# Shaping a minibinder against dTTP/UTP pyrophosphatase

The starting design is a three-helix minibinder of 63 residues, resting against a largely helical patch of dTTP/UTP pyrophosphatase from Bacteroidota. Every structure, gain and loss described here is computed rather than measured.

Target sequence: MNLSRPILLASNSPRRKELLAGLGLQFEVHVKEVNEDFPEHLQREQVAEFLASHKADAYTSDLQNEVLITADTIVCLGDRILNKPADALEAFEMLRALSGKHHEVITGVCILTKNSKTIFHDVTRVYFKKLSDEEINYYIEHYHPFDKAGAYGIQEWIGKIGIEKIEGSYFNVVGLPVQKLYTYLKDLQVITL

Starting binder: VSIYERLKEDFTDYEVMRLFIEIFMQINEEESAELFKEYKKFKKGEISKEEVKQKGRDYLARQ

Backbone model:
């Protein structure tokens, strides 16, 4: 994989680093603290795109020839956005709410250069079986899903035993829609084979 | 030893959190959603530790 420009990933997420590296790309990580508030009228993909775009704006004065990638992943149960749980009780409540239902995982992505800004999203519908309270407690105790929106990672035990079906990209649920990202990076002539 | 005792030092409100997990396992989804709103008020400092614990015990008494 050949880069025409250096890539910066604006995320400390181990999952996003692994996913981006999985494209065969070299990149540097550069993270700034950014306020995660968003306008109350925004819904679903609008929220994810806004947050990715807002994160990217913090780097506008820093870029010369670099390509910056930001992302923001939200879990939507209808219009309810499930953030990262603050503790085990919140994680339990979230997983009980997702149990036996489908929900959408939406990742907003911004690709920022000195001269351009590209924003897109990806949506994956995820179907959980009915989870028992014992299964929910087991997962929280052994996997500590406090760094994950919706209190779960599809790649973890709960995804293996509890997710019956997905419609869309698996990698989007993990945290970065690398299939779409690859397509955009090629179209922008950032990467070549 | 319970799973949450190993996490005890990571949470300033461990006593309430543990109580509420035990309660949630004994009540239905609608009840736990309503009780969770009270837990969030406690976490924001809007109600006291003793007040939120009593709300949790009230839900158990309905069983």
């Amino acid at each position: 994989m050949n880069l025409s420009r250096p890539i910066l990933l604006a995320s400390n997420s181990p999952r996003r680093k692994e996913l981006l590296a999985g494209l065969g790309l070299q990149f540097e990580v550069h993270v700034k603290e950014v306020n995660e508030d968003f306008p109350e009228h925004l819904q679903r993909e609008q929220v994810a795109e806004f947050l990715a775009s807002h994160k990217a704006d913090a780097y506008t004065s820093d870029l010369q020839n670099e390509v910056l990638i930001t992302a923001d992943t939200i879990v939507c149960l209808g219009d309810r956005i499930l953030n990262k749980p603050a503790d085990a009780l919140e994680a339990f409540e979230m997983l009980r709410a997702l149990s036996g239902k489908h929900h959408e995982v939406i990742t907003g992505v911004c690709i920022l250069t000195k001269n351009s800004k590209t924003i897109f999203h990806d949506v994956t519908r995820v179907y959980f079986k009915k989870l028992s309270d014992e299964e929910i407690n087991y997962y929280i105790e052994h996997y500590h899903p406090f760094d994950k929106a919706g209190a779960y990672g599809i790649q973890e035990w709960i995804g293996k035993i509890g997710i019956e079906k997905i419609e869309g990209s698996y990698f989007n649920v993990v945290g970065l829609p690398v299939q779409k990202l690859y397509t955009y990076l090629k179209d922008l002539q950032v990467i070549t084979l | 030893v319970s799973i949450y005792e190993r996490l005890k030092e990571d949470f300033t409100d461990y006593e309430v959190m543990r109580l509420f997990i035990e309660i949630f396992m004994q009540i239905n989804e609608e009840e736990s959603a309503e009780l969770f709103k009270e837990y969030k008020k406690f976490k924001k400092g809007e109600i006291s530790k003793e007040e939120v614990k009593q709300k949790g015990r009230d839900y158990l008494a309905r069983q």

Residues numbered 80 and above belong to the target, and lower numbers to the binder. Binder helix 2 lays Met17, Phe20, Ile21, Phe24 and Met25 across the target's nonpolar Ala88, Leu89 and Phe92. Helix 3 adds Phe36 and Tyr39 around Leu89, while helix 1 reaches Asn137 and Glu141.

## Tyrosine at 17

What does tyrosine in place of Met17 do? The variant is predicted to bind worse. Methionine lies against target Asp87 and Ala88, whereas the tyrosine variant has no reliable placement. A rigid ring may fit these surroundings less easily, and the starting design remains the current lead.

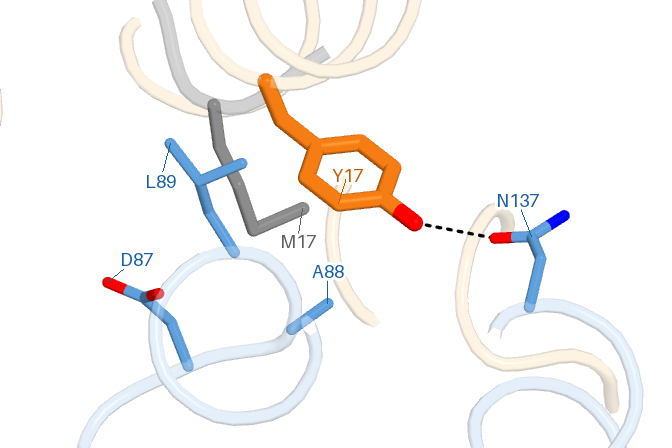
Tyrosine (orange) in place of Met17 (gray), with target Asp87, Ala88, Leu89 and Asn137 (blue). Throughout, dashed lines are the polar contacts of just the one model drawn; the text counts only contacts that most of the models share.

## Phenylalanine at 3, 32 and 39, valine at 27

What about phenylalanine in place of Ile3, Ser32 and Tyr39, with valine in place of Ile27? The calculation strongly disfavors the set, and it is dropped. Originally, Ile3 touches target Glu141, Ser32 grazes Arg96, the Ile27 backbone hydrogen-bonds to Arg96, and Tyr39 hydrogen-bonds to Asp87. Losing the tyrosine hydroxyl may matter, but the new pose is uncertain and no substitution is isolated.

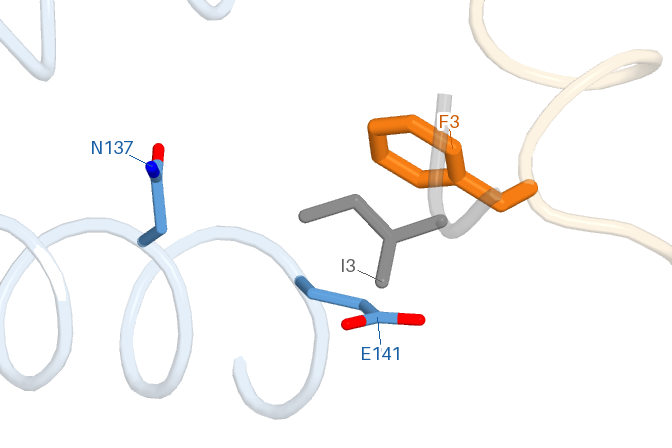
Phenylalanine in place of Ile3, overlaid on the earlier pose, with target Asn137 and Glu141.

## Arginine at 36

How does helix 3 take arginine in place of Phe36? This is predicted to be very harmful, so phenylalanine stays. Its ring covers target Leu89, Glu90 and Glu93. Arginine might seem suited to the glutamates, yet no convincing complex emerges, suggesting that nonpolar packing matters more here than opposite charge.

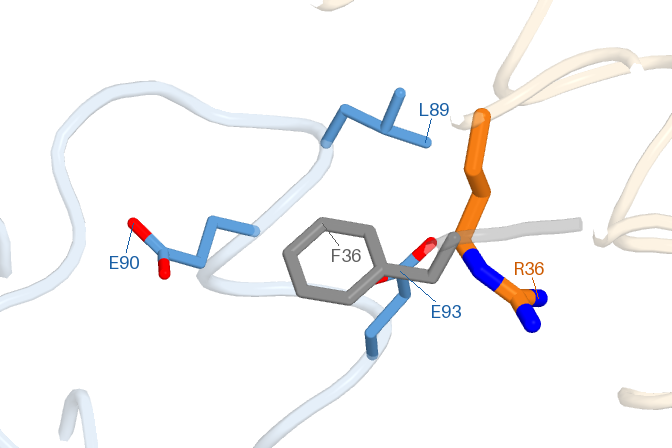
Arginine in place of Phe36, with target Leu89, Glu90 and Glu93.

## Glutamine at 11, histidine at 24, lysine at 39

What follows from glutamine in place of Phe11, histidine in place of Phe24 and lysine in place of Tyr39? The variant is predicted to bind far worse and is set aside. Loop residue Phe11 meets target Asp87, Phe24 spans Leu89, Phe92 and Glu93, and Tyr39 touches Asp87 and Leu89. Making them all more polar leaves the docking unresolved, plausibly because too much hydrophobic surface disappears.

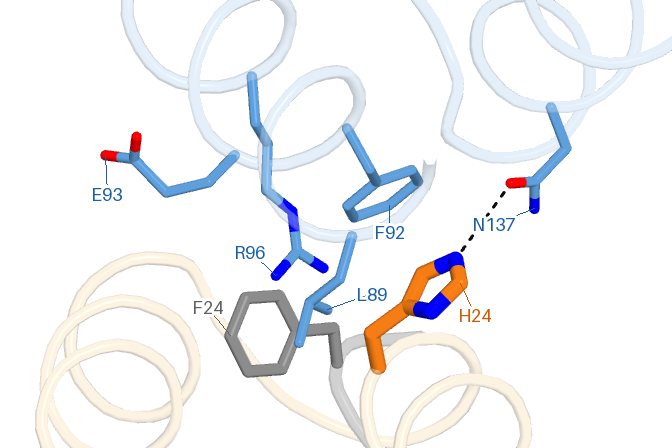
Histidine in place of Phe24, with target Leu89, Phe92, Glu93, Arg96 and Asn137.

## Tyrosine at 24

Does tyrosine in place of Phe24, just an added hydroxyl, make a difference? It is disfavored by the calculation, and the current lead stands. Phe24 nestles against target Leu89, Phe92 and Glu93, its backbone hydrogen-bonded to Arg96. The variant cannot be placed with confidence, perhaps because burying a hydroxyl without a partner is costly.

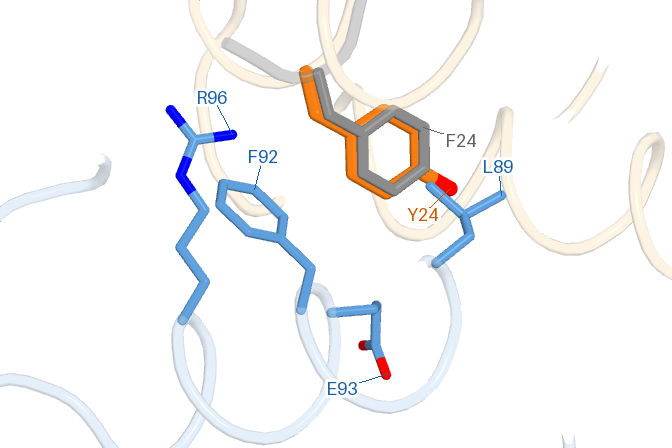
Tyrosine in place of Phe24, with target Leu89, Phe92, Glu93 and Arg96.

## Serine at 4

What happens with serine in place of Tyr4, in helix 1? The variant is predicted to bind better and becomes the current lead. Tyrosine touches target Ala88 and hydrogen-bonds to Asn137, while serine makes no lasting contact. The contacts do not explain this gain.

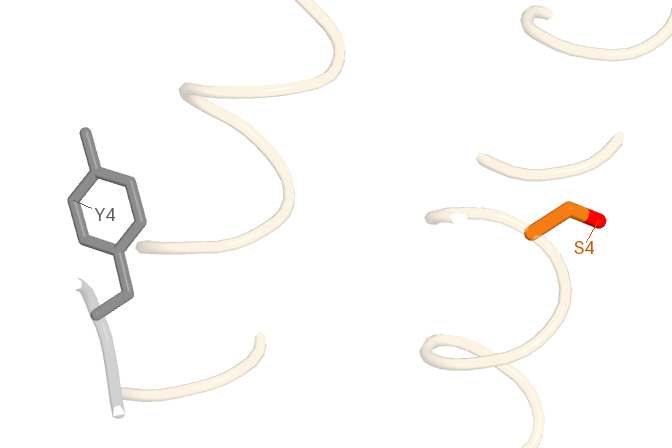
Serine in place of Tyr4, with the old binder overlaid on the new pose and no target residue close enough to draw.

## Tyrosine at 17, alongside Ser4

With Ser4 present, how does tyrosine in place of Met17 fare? It is predicted to be very harmful and is not kept. Methionine now reaches target Leu89 as well as Asp87 and Ala88. Tyrosine again yields no trustworthy pose, possibly because it disrupts that close fit.

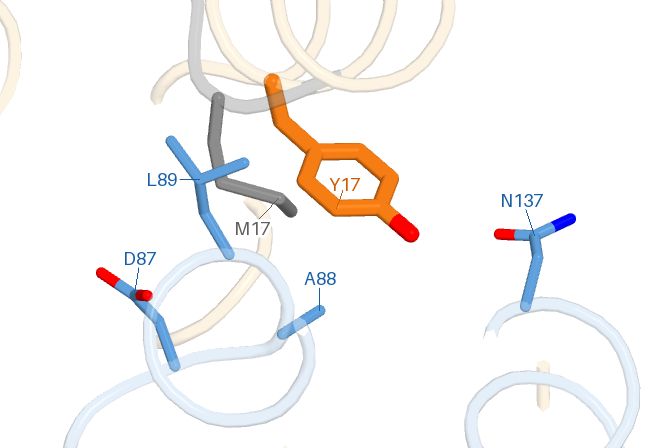
Tyrosine in place of Met17, with target Asp87, Ala88, Leu89 and Asn137.

## Tyrosine at 4, arginine at 11, methionine at 36

What of tyrosine in place of Ser4, arginine in place of Phe11 and methionine in place of Phe36? The calculation favors the combination, which becomes the current lead. Positions 4 and 11 hold no steady contact before or after. Met36 preserves the packing on target Leu89, Glu90 and Glu93, as a flexible nonpolar chain can. Elsewhere, binder Lys43 gains a salt bridge to Asp87, though Lys40 approaches the similarly charged Arg80. No single substitution can claim the credit.

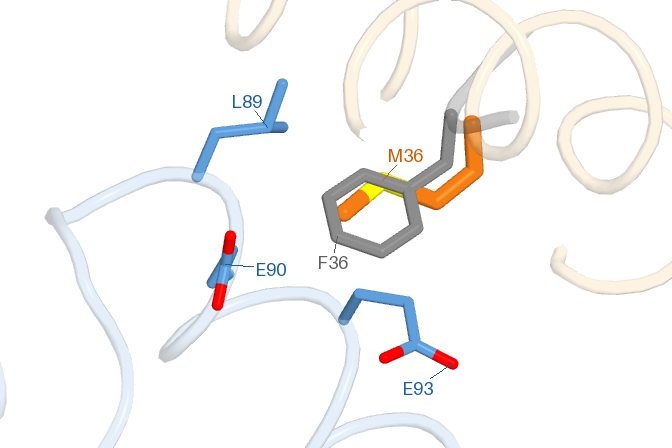
Methionine in place of Phe36, with target Leu89, Glu90 and Glu93.

## Leucine at 33

How does leucine in place of Ala33, in helix 3, affect the design? It is predicted to bind far worse, so alanine stays. Alanine has no persistent contact, and leucine only brushes target Arg80 and Glu93. Binder Phe24 gains packing on Glu93, and Lys40 leaves Arg80's vicinity. Neither change accounts for the loss.

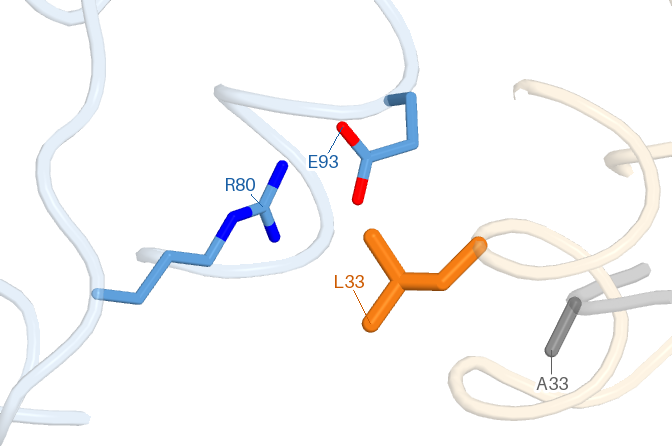
Leucine in place of Ala33, with target Arg80 and Glu93.

## Tyrosine at 17, alongside Arg11 and Met36

What does tyrosine in place of Met17 do in this background? It is strongly disfavored by the calculation, leaving the current lead unchanged. Methionine's packing on target Asp87 and Ala88 gives way to an uncertain pose. Introduced alone, the ring seems hard to accommodate.

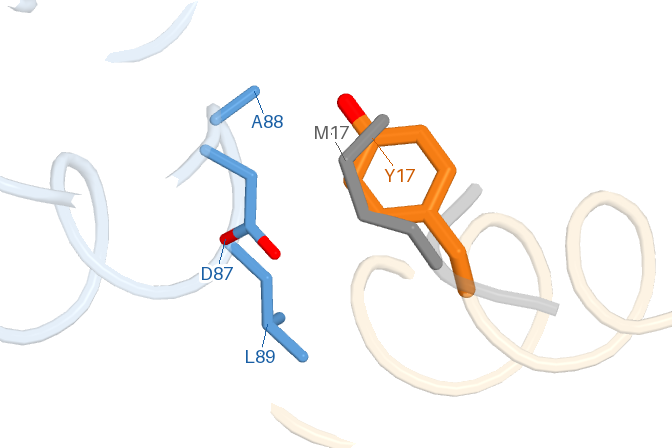
Tyrosine in place of Met17, with target Asp87, Ala88 and Leu89.

## Tyrosine at 17, arginine at 25 and 32, leucine at 33

And tyrosine in place of Met17, arginine in place of Met25 and Ser32, and leucine in place of Ala33? Together they are predicted to be helpful, and all pass into the current lead.

The binder shifts. Tyr17 rests on target Ala88 and Leu89 and hydrogen-bonds to Asn137. Position 25 trades packing on Phe92 for a salt bridge to Asp133, while binder Ile21 moves from Ala88 and Leu89 onto Phe92. Where Ser32 skimmed Arg96, Arg32 forms a salt bridge with Glu93, despite the positive Arg80 nearby. Leu33 makes only glancing contact. Binder Thr12 gains packing and a hydrogen bond to the Ala88 backbone, and Arg18 loses its salt bridge to Glu141.

Tyr17 and Leu33 are each disfavored alone, so the arginines may support a pose that accommodates them, although the individual contributions remain unknown.

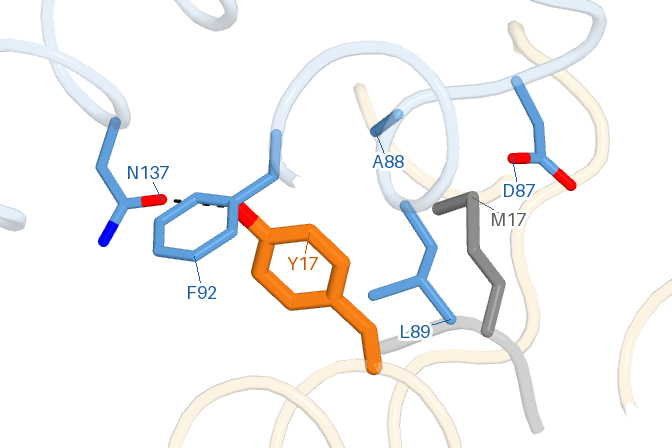
Tyrosine in place of Met17, with target Asp87, Ala88, Leu89, Phe92 and Asn137.

## Valine at 11, isoleucine at 16, lysine at 26, serine at 33

What comes of valine in place of Arg11, isoleucine in place of Val16, lysine in place of Gln26 and serine in place of Leu33? The variant is predicted to bind far worse and is discarded. Arg11 only grazes target Asp87, Leu33 skims Arg80 and Glu93, and the other positions make no steady contact. Such light contacts do not explain why the docking becomes unreliable; the binder's own fold may be affected.

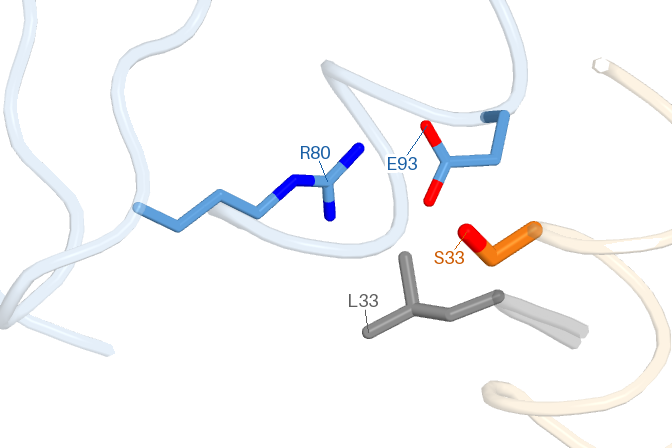
Serine in place of Leu33, with target Arg80 and Glu93.

## Lysine at 6, isoleucine at 24, phenylalanine at 43

How about lysine in place of Arg6, isoleucine in place of Phe24 and phenylalanine in place of Lys43? The calculation heavily disfavors them, and none is kept. Arg6 pairs with target Glu141, Lys43 pairs with Asp87, and Phe24 covers Leu89, Phe92, Glu93 and Arg96. The variant has no dependable pose. Losing either the central ring or the charge at 43 could be responsible.

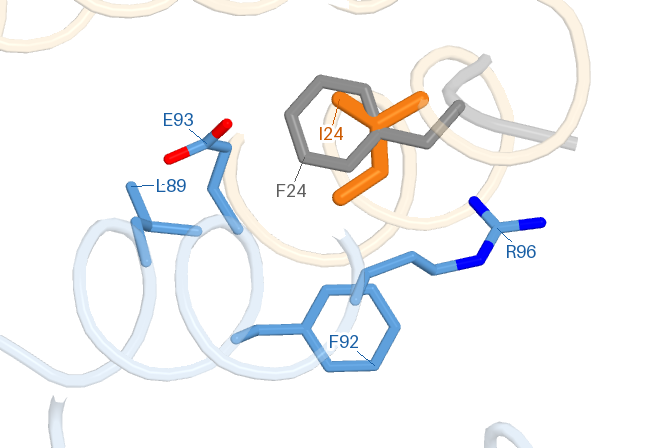
Isoleucine in place of Phe24, with target Leu89, Phe92, Glu93 and Arg96.

## Leucine at 6, glutamine at 21, glycine at 25, arginine at 39

What results from leucine in place of Arg6, glutamine in place of Ile21, glycine in place of Arg25 and arginine in place of Tyr39? The set is predicted to be very harmful, so the current lead holds. Gln21 stays on target Phe92 and adds a hydrogen bond to Asn137, and Arg39 replaces the hydrogen bond to Asp87 with a salt bridge. However, the salt bridges from positions 6, 25 and 29 to Glu141, Asp133 and Lys101 vanish, as does Thr12's hold on Ala88. These losses probably outweigh the gains, and glycine may also loosen helix 2.

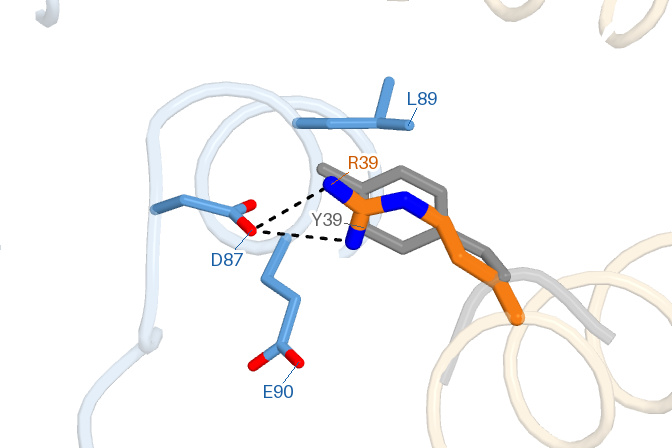
Arginine in place of Tyr39, with target Asp87, Leu89 and Glu90.

## Tyrosine at 10 and 24, phenylalanine at 39

Where does tyrosine in place of Asp10 and Phe24, with phenylalanine in place of Tyr39, take the design? It is predicted to bind far worse and is not adopted. In the current lead, Asp10 lies against target Phe146, Phe24 sits in the nonpolar patch, and Tyr39 hydrogen-bonds to Asp87. The variant's placement is doubtful, but adding a hydroxyl at 24 and removing one at 39 may both contribute.

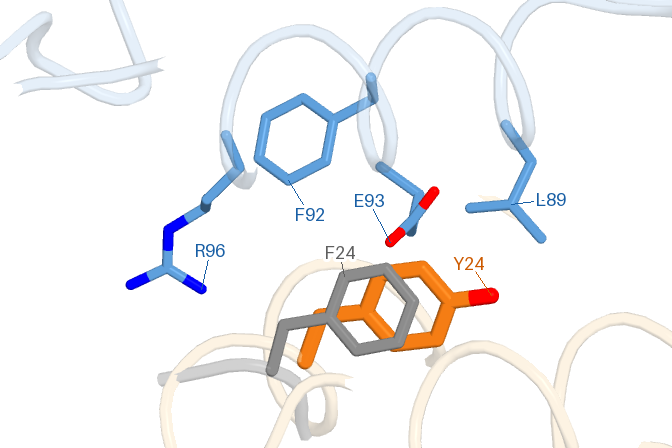
Tyrosine in place of Phe24, with target Leu89, Phe92, Glu93 and Arg96.

## The resulting design and what the target asks for

The best design carries Arg11, Tyr17, Arg25, Arg32, Leu33 and Met36. It is predicted to bind far better than the start, with a confidently modelled interface.

Final binder: VSIYERLKEDRTDYEVYRLFIEIFRQINEEERLELMKEYKKFKKGEISKEEVKQKGRDYLARQ

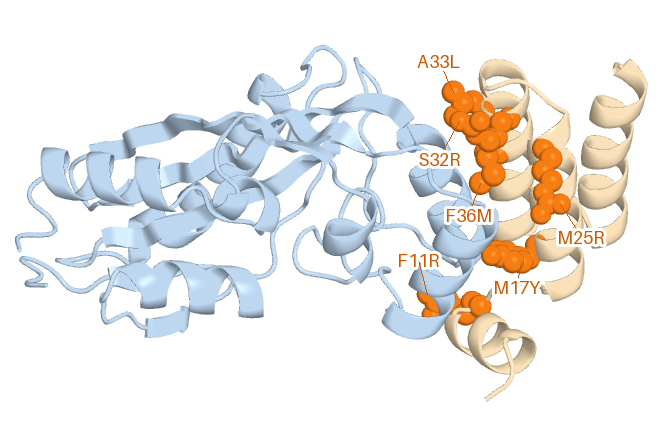
The final complex, with the target pale blue, the binder pale orange and side chains that differ from the start as orange spheres.

The predictions favor a nonpolar core over target Ala88, Leu89 and Phe92, built from binder Phe20, Ile21, Phe24 and methionine or phenylalanine at 36. At its edge, the favored design hydrogen-bonds through Thr12 to Ala88, Tyr17 to Asn137 and Tyr39 to Asp87. Complementary charges surround it: Arg6 with target Glu141, Arg25 with Asp133, Arg32 with Glu93, Lys43 with Asp87, and Glu29 with Lys101.

The predictions disfavor tyrosine at 24, arginine at 36, and the combinations that replace Phe24 or Tyr39 or strip away those salt bridges. Tyr17 and Leu33 are favored only as part of the set with Arg25 and Arg32, so the calculations argue against introducing either alone.